The target is DNA polymerase III subunit chi: MTEVLFYHLQDTTLEKVLPPLLEKSVERGWRVAVQTGSEERAEALDAHLWTYREDSFLPHGTWRDSDAMNQPIVLTMDDGNPNNANVRFIVDTAGLPKDCATYDRIVFVFNGDDDEALGVARAAWTDGKSRGLDLTYWQTDERGRWQKRA

The starting binder is a nanobody: EVQLLESGGGEVQPGGSLRLSCAASGFGSIFLGMSWYRQAPGKQREWVSTINGGGGTFYAESVKGRFTISRDNAKNTLYLQMSSLRAEDTAVYYCAAYVRDPAAPIISRANIKEYWGQGTLVTVKP

Predicted starting complex, target first:
Amino acid sequence: MTEVLFYHLQDTTLEKVLPPLLEKSVERGWRVAVQTGSEERAEALDAHLWTYREDSFLPHGTWRDSDAMNQPIVLTMDDGNPNNANVRFIVDTAGLPKDCATYDRIVFVFNGDDDEALGVARAAWTDGKSRGLDLTYWQTDERGRWQKRA
Amino acid sequence: EVQLLESGGGEVQPGGSLRLSCAASGFGSIFLGMSWYRQAPGKQREWVSTINGGGGTFYAESVKGRFTISRDNAKNTLYLQMSSLRAEDTAVYYCAAYVRDPAAPIISRANIKEYWGQGTLVTVKP
Repeated sequence: MTEVLFYHLQDTTLEKVLPPLLEKSVERGWRVAVQTGSEERAEALDAHLWTYREDSFLPHGTWRDSDAMNQPIVLTMDDGNPNNANVRFIVDTAGLPKDCATYDRIVFVFNGDDDEALGVARAAWTDGKSRGLDLTYWQTDERGRWQKRA
Repeated sequence: EVQLLESGGGEVQPGGSLRLSCAASGFGSIFLGMSWYRQAPGKQREWVSTINGGGGTFYAESVKGRFTISRDNAKNTLYLQMSSLRAEDTAVYYCAAYVRDPAAPIISRANIKEYWGQGTLVTVKP
């Protein structure tokens, strides 16, 4: 059954939270697709995954790579799944995929200080509920650790 | 200028073990991380394992628990210890290195270079 995790960003940025979540995902042996909303966003995240730490990087492919389907993480700009991912991150307030059953886990990341993003998140929650998906809602605590709220 | 040379490939029976090596040269480079990839006949090249500069390791699901990546920093050599080998592991294995110019004042995407070896063949007999 597909789990849908709604990650509410509070006083933090996608750039800070995404790399640790992806590190955990690859450590677990998962294949990940990260859906971005634009080429510019995808380019920024690509660069960030190479530079977010002085002595580390995350192995990943992008929409430009002809062999992206064989990478543990692929950045996309649409609803495609080029690396047969079992985990999908939605980071720029697209709706839930029509084919949610393809994934074991969907991570919907949204900025709570953006009223449009919050509205899209609420609509996605209602949609997931109407489809009978397993939904959970997460926020960070004072130390930046993700805590389940619902 | 970084050069990578893989070795240690050969023929092995199913269930056997091999250790691949990737010797890096081109002193003065800072390695951000190194990876193994493989390409079976007629297939696209696929990621196998990564070790980053901080020592973190990642593995493809198909090899997890059977392969171990490691690096000897003193020798600038990357290793892949392969055990419980299967016919599906037959491929040319390539190492890749991601390096930064130590003279660059900041870490940026433009200052990161990717280098590849020529590959070493591993054949697991049927």

The site centres on the target's loop around Asp55, Phe57 and Pro59, with helices carrying Val26 and Trp50 and a polar stretch from Asp65 to Gln71. The nanobody meets it with CDR2, CDR3 and its framework.

All structures and outcomes here come from computer prediction, not from an assay. Each variant is compared with the template, the best design so far. Numbering is sequential along each chain, and residues belong to the binder unless assigned to the target.

## Positions 53 and 112

Gly53 in CDR2 forms a backbone hydrogen bond with target Asp55, and Ile112 in CDR3 rests against target Trp50. What is the predicted binding consequence of changing glycine 53 to glutamine and isoleucine 112 to tyrosine?

A large decline, with no reliable binding position. Either larger side chain may crowd the interface, but their effects cannot be separated.

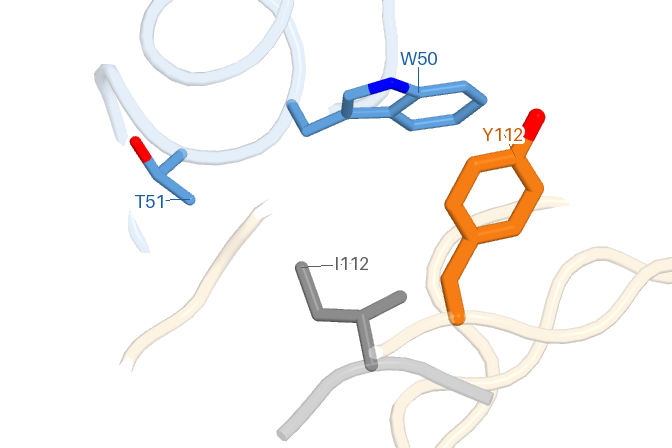
Isoleucine 112 to tyrosine near target Trp50 and Thr51, with the old side chain gray, the new one orange and target residues blue. In every panel, a dashed line is a polar contact in that particular model; the discussion ignores those that don't recur across predictions.

## Threonine at 108

Ser108 in CDR3 only grazes target Thr51. Does serine 108 to threonine make a weaker binder?

Not weaker, just about equivalent in prediction. Threonine makes the same faint contact, so its extra methyl seems to add little.

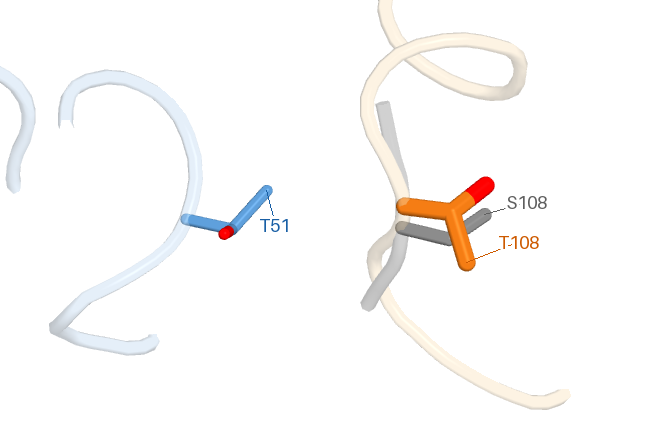
Serine 108 to threonine beside target Thr51.

## Proline at 108

At that same marginal contact with target Thr51, does serine 108 to proline make the binder stick better?

No, predicted binding is worse, and the binder's placement becomes uncertain. Proline restricts the backbone and removes its amide hydrogen, which may distort CDR3 where threonine does not.

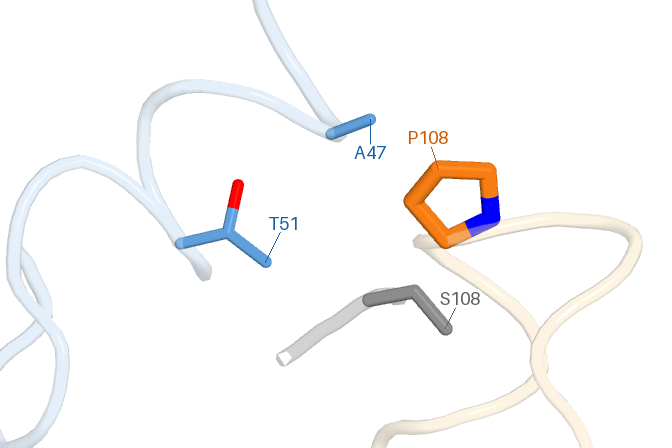
Serine 108 to proline near target Ala47 and Thr51.

## Position 109

Arg109 in CDR3 forms a salt bridge with target Asp46 and lies against target Ala47 and Trp50. Would arginine 109 to asparagine be preferred over the template?

No, the template is predicted to bind far better. No dependable complex emerges, probably because short, neutral asparagine replaces neither arginine's charge nor its reach.

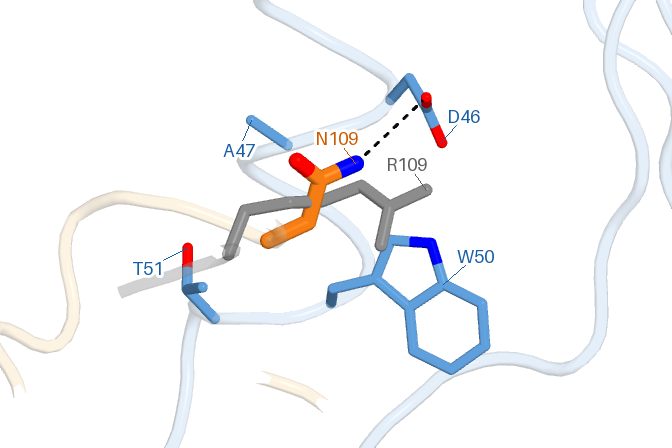
Arginine 109 to asparagine with target Asp46, Ala47 and Trp50.

## Position 35

Ser35 in CDR1 brushes target Phe57. What does serine 35 to aspartate do to predicted binding?

Decline. The faint contact persists and Phe58 gains packing against target Leu58 and Pro59, but Arg45 and Trp47 lose their hydrogen bonds to target Asn70. A charge beside the aromatic ring may be unfavorable enough to unsettle the interface.

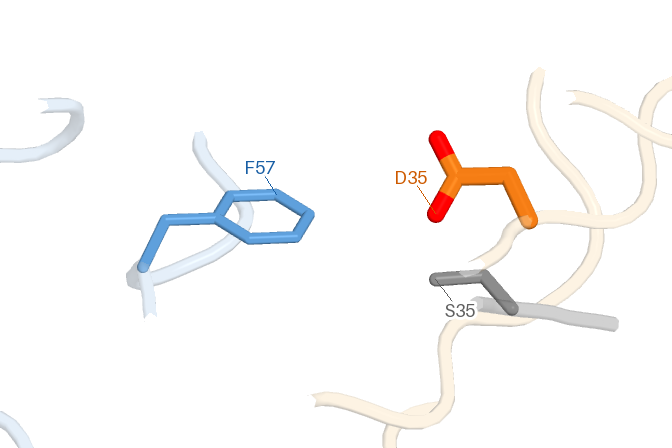
Serine 35 to aspartate beside target Phe57.

## Position 54

Gly54 in CDR2 bonds backbone to backbone with target Asp55. Does glycine 54 to serine weaken the binder?

No, modelled binding is about the same. Serine keeps that bond and adds one to target Arg53, perhaps gaining little over a hydrogen bond to water.

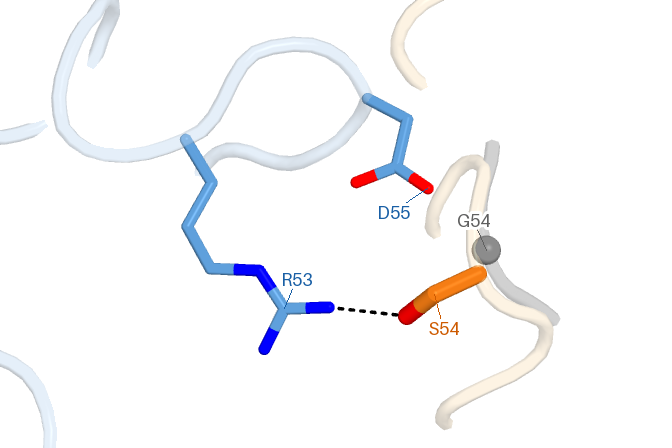
Glycine 54 to serine with target Arg53 and Asp55.

## Methionine at 50

Thr50 in CDR2 sits against target Phe57 and Pro59. Does threonine 50 to methionine tighten the hold?

No, predicted binding is far worse, with no trustworthy docking arrangement. Methionine is nonpolar like this patch, but its longer chain may not fit where compact threonine does.

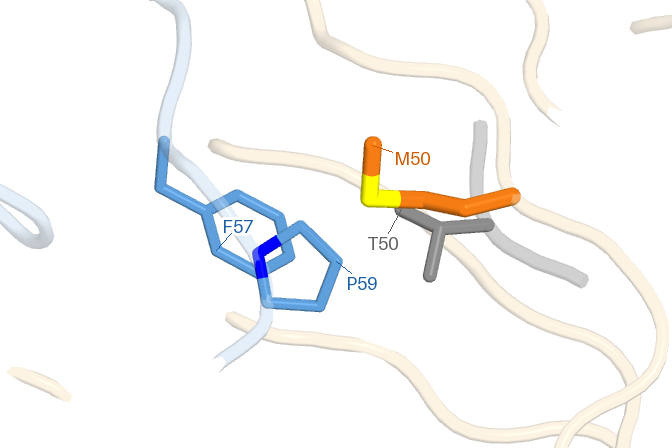
Threonine 50 to methionine near target Phe57 and Pro59.

## Position 58

Phe58 in CDR2 leans on target Val26 and Glu27. Would phenylalanine 58 to leucine be preferred for engaging the target?

Yes, it is predicted to bind better and becomes the template. Leucine keeps both contacts and adds target Pro59, although Arg109 loses its salt bridge to target Asp46. A smaller, branched side chain may fit better between helix and loop.

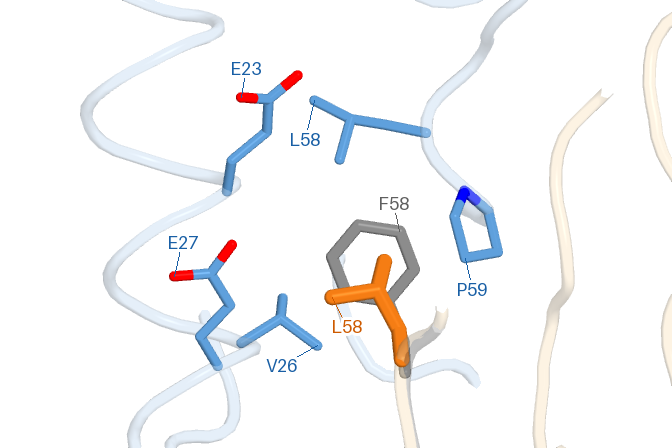
Phenylalanine 58 to leucine among target Val26, Glu27 and Pro59.

## Positions 52 and 100

Asn52 in CDR2 touches and hydrogen-bonds to target Ser56, while Arg100 in CDR3 skims target Glu54. What is expected for binding from asparagine 52 to glycine plus arginine 100 to tyrosine?

Improvement, and both edits join the template. Gly52 lightly touches target Asp55, Ser56 and Phe57, and Tyr100 has no lasting contact. The binder shifts: Gln44 gains hydrogen bonds to target Met69 and Asn84, while Trp47 loses contacts with target Pro59 and Asn70. Glycine may let CDR2 settle differently, but this variant alone cannot assign credit.

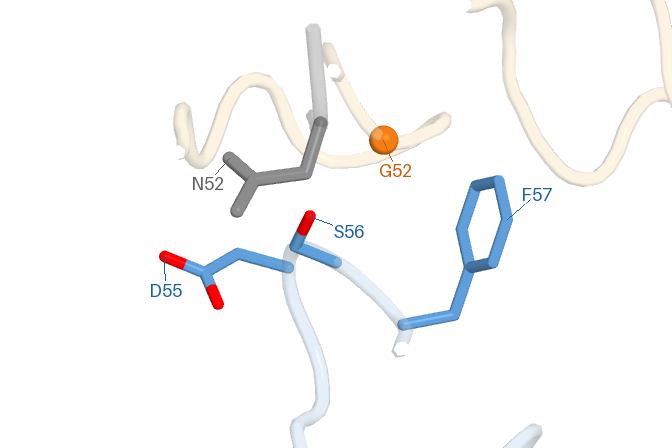
Asparagine 52 to glycine beside target Asp55, Ser56 and Phe57.

## Position 114

Glu114 in CDR3 hydrogen-bonds to target Gln71 and lies near the similarly charged target Asp67. Does glutamate 114 to arginine make a weaker binder?

Not weaker; stronger, in fact, by prediction, and the edit is kept. Arginine forms salt bridges with target Asp65 and Asp67 and lies against target Gln71, probably turning repulsion into attraction. Arg109 lets go of target Asp65, while Leu32 gains contact with target Trp50.

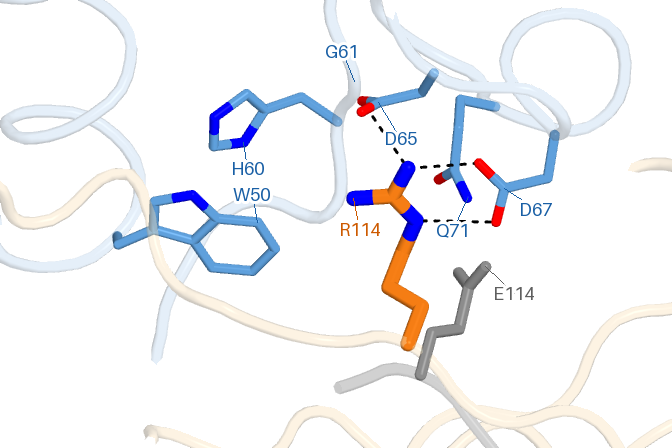
Glutamate 114 to arginine with target Asp65, Asp67 and Gln71.

## Asparagine at 52

Gly52 lies just within reach of target Asp55, Ser56 and Phe57. Does glycine 52 to asparagine, restoring the original residue, help the binder stick?

No, computed binding is far worse, and no clear binding position remains. This single edit shows that glycine matters in this template. Asparagine fits the starting design, so the shifted arrangement probably leaves it too little room.

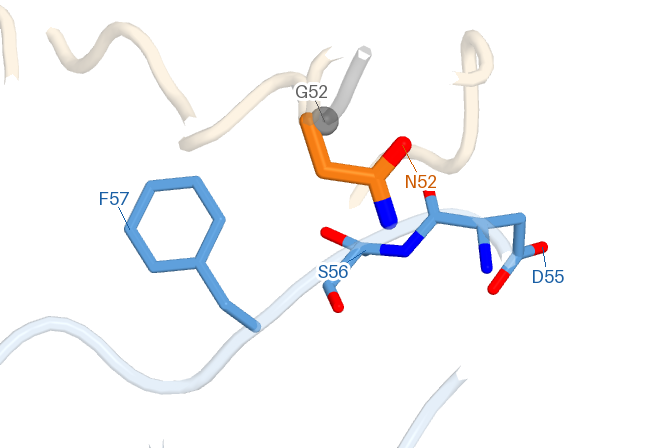
Glycine 52 to asparagine, overlaid on the template's pose, near target Asp55, Ser56 and Phe57.

## Positions 56 and 114

The backbone of Gly56 in CDR2 bonds to target Asp55 and Ser56, and Arg114 pairs with target Asp65 and Asp67. Would glycine 56 to lysine plus arginine 114 to glutamate be preferred?

No, the template is expected to bind far better. Glu114 gives up both salt bridges and again sits near target Asp67. Lys56 keeps its backbone bond to target Asp55 but approaches the positive target Arg53, and Gly54 and Gly55 lose their bonds. The earlier single edit at 114 suggests that glutamate explains some of the loss; lysine's share is unknown.

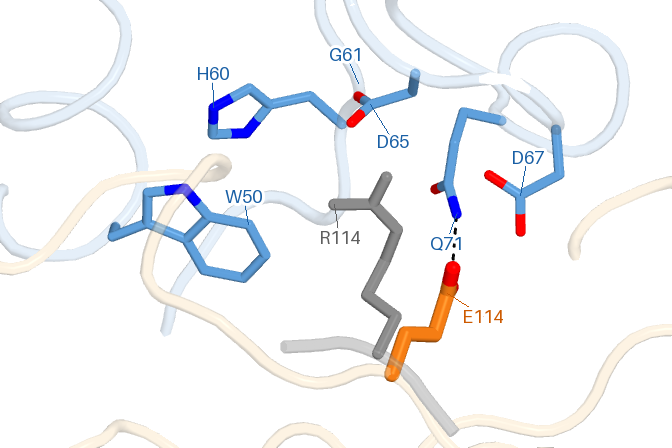
Arginine 114 to glutamate with target Asp65, Asp67 and Gln71.

## Position 59

Tyr59 in CDR2 scarcely reaches target Glu27. What binding change is predicted for tyrosine 59 to phenylalanine?

None. The contact stays marginal, suggesting that the hydroxyl contributes little, and the template keeps tyrosine.

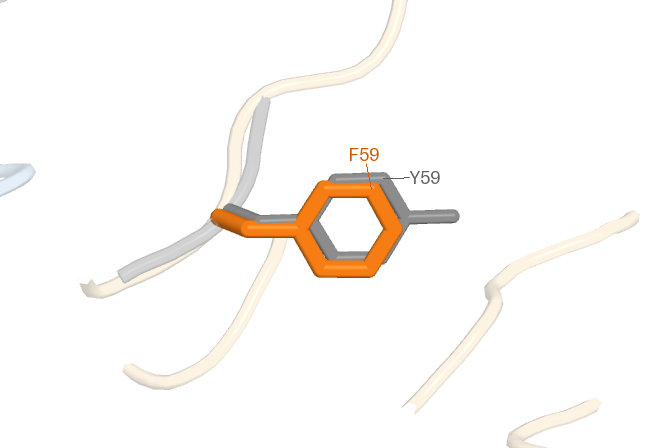
Tyrosine 59 to phenylalanine, with no target residue close enough to draw.

## Positions 52 and 58

Gly52 skims the target loop around Ser56, and Leu58 now makes only light contacts, including target Glu27 and Phe57. Do glycine 52 to asparagine and leucine 58 to phenylalanine weaken the binder?

Yes, it is predicted to be far weaker and cannot be placed with confidence. Asparagine alone causes a large loss, so this says little about phenylalanine.

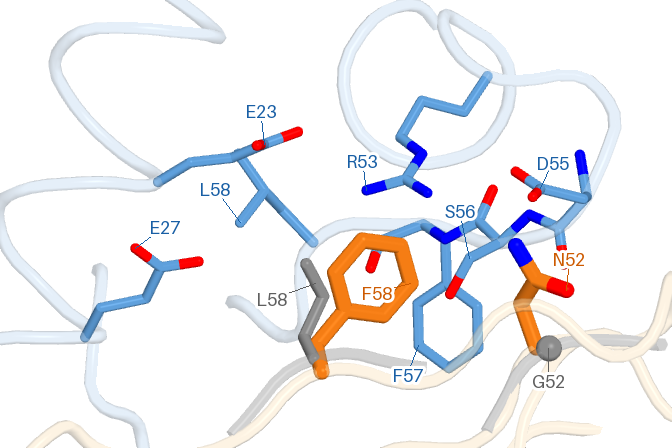
Glycine 52 to asparagine and leucine 58 to phenylalanine, overlaid on the template's pose, near target Glu27, Asp55 and Phe57.

## Position 110

Ala110 in CDR3 makes glancing contact with target Asp46. Does alanine 110 to asparagine improve the grip?

No, predicted binding stays roughly where it was. Asparagine finds no steady partner on the target, so this position seems peripheral.

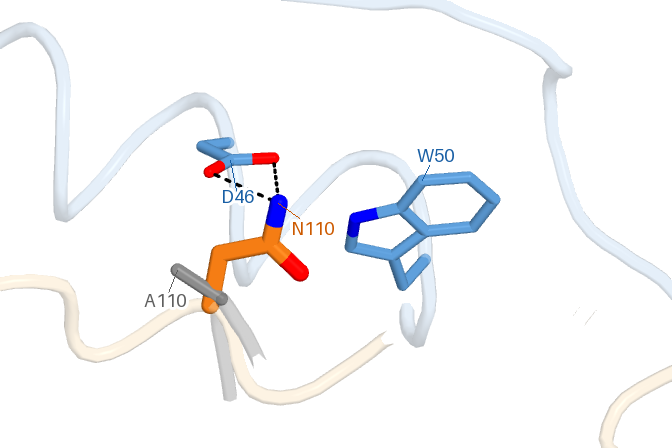
Alanine 110 to asparagine near target Asp46 and Trp50.

## Tryptophan at 50

Thr50 now rests against target Phe57. Would threonine 50 to tryptophan be preferred over the template?

No, the template binds better in the prediction. Tryptophan contacts target Phe57 and Pro59 and hydrogen-bonds to the former's backbone. However, Gly54 and Gly55 lose their bonds to target Asp55, and Gly56 its bond to target Ser56. The bulky ring may prop CDR2 away from the loop.

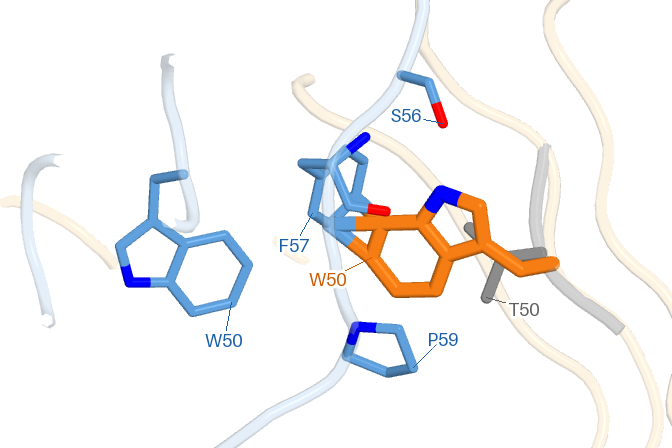
Threonine 50 to tryptophan with target Ser56, Phe57 and Pro59.

## What the target wants

The best design carries asparagine 52 to glycine, phenylalanine 58 to leucine, arginine 100 to tyrosine and glutamate 114 to arginine. It is predicted to bind far better than the start, with a confidently modelled interface.

Its sequence is: EVQLLESGGGEVQPGGSLRLSCAASGFGSIFLGMSWYRQAPGKQREWVSTIGGGGGTLYAESVKGRFTISRDNAKNTLYLQMSSLRAEDTAVYYCAAYVYDPAAPIISRANIKRYWGQGTLVTVKP

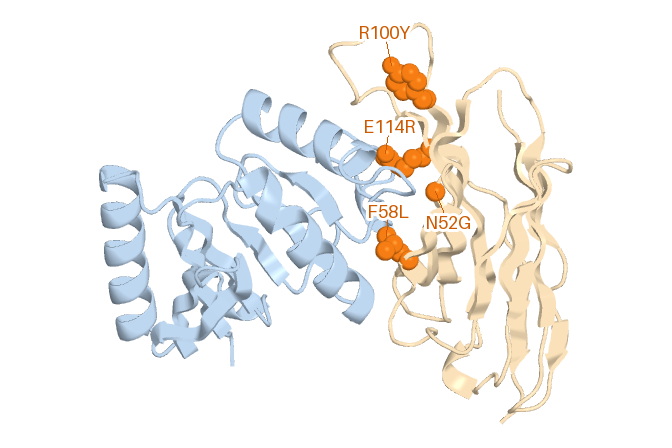
The final complex, with the target pale blue, the binder pale orange and side chains that differ from the start as orange spheres.

The predictions favor a compact CDR2: threonine at 50 against target Phe57, glycine at 52, and the backbone of 54 to 56 bonded to target Asp55. They favor positively charged arginine at 114, facing target Asp65 and Asp67. Leucine beats phenylalanine at 58 when tested alone, while the value of Tyr100 is unresolved.

Nonpolar side chains supply much of the modelled packing: Leu32, Tyr98 and Ile112 meet target Trp50, and Trp47 meets target Val26, Pro59 and Pro72. Framework Tyr37, Gln44 and Trp116 add hydrogen bonds.

The predictions argue against methionine or tryptophan at 50, asparagine at 52 in the final arrangement, and glutamate at 114. In the starting design, they also disfavor aspartate at 35, proline at 108 and asparagine at 109. An added contact appears worthwhile only if the surrounding interface still fits.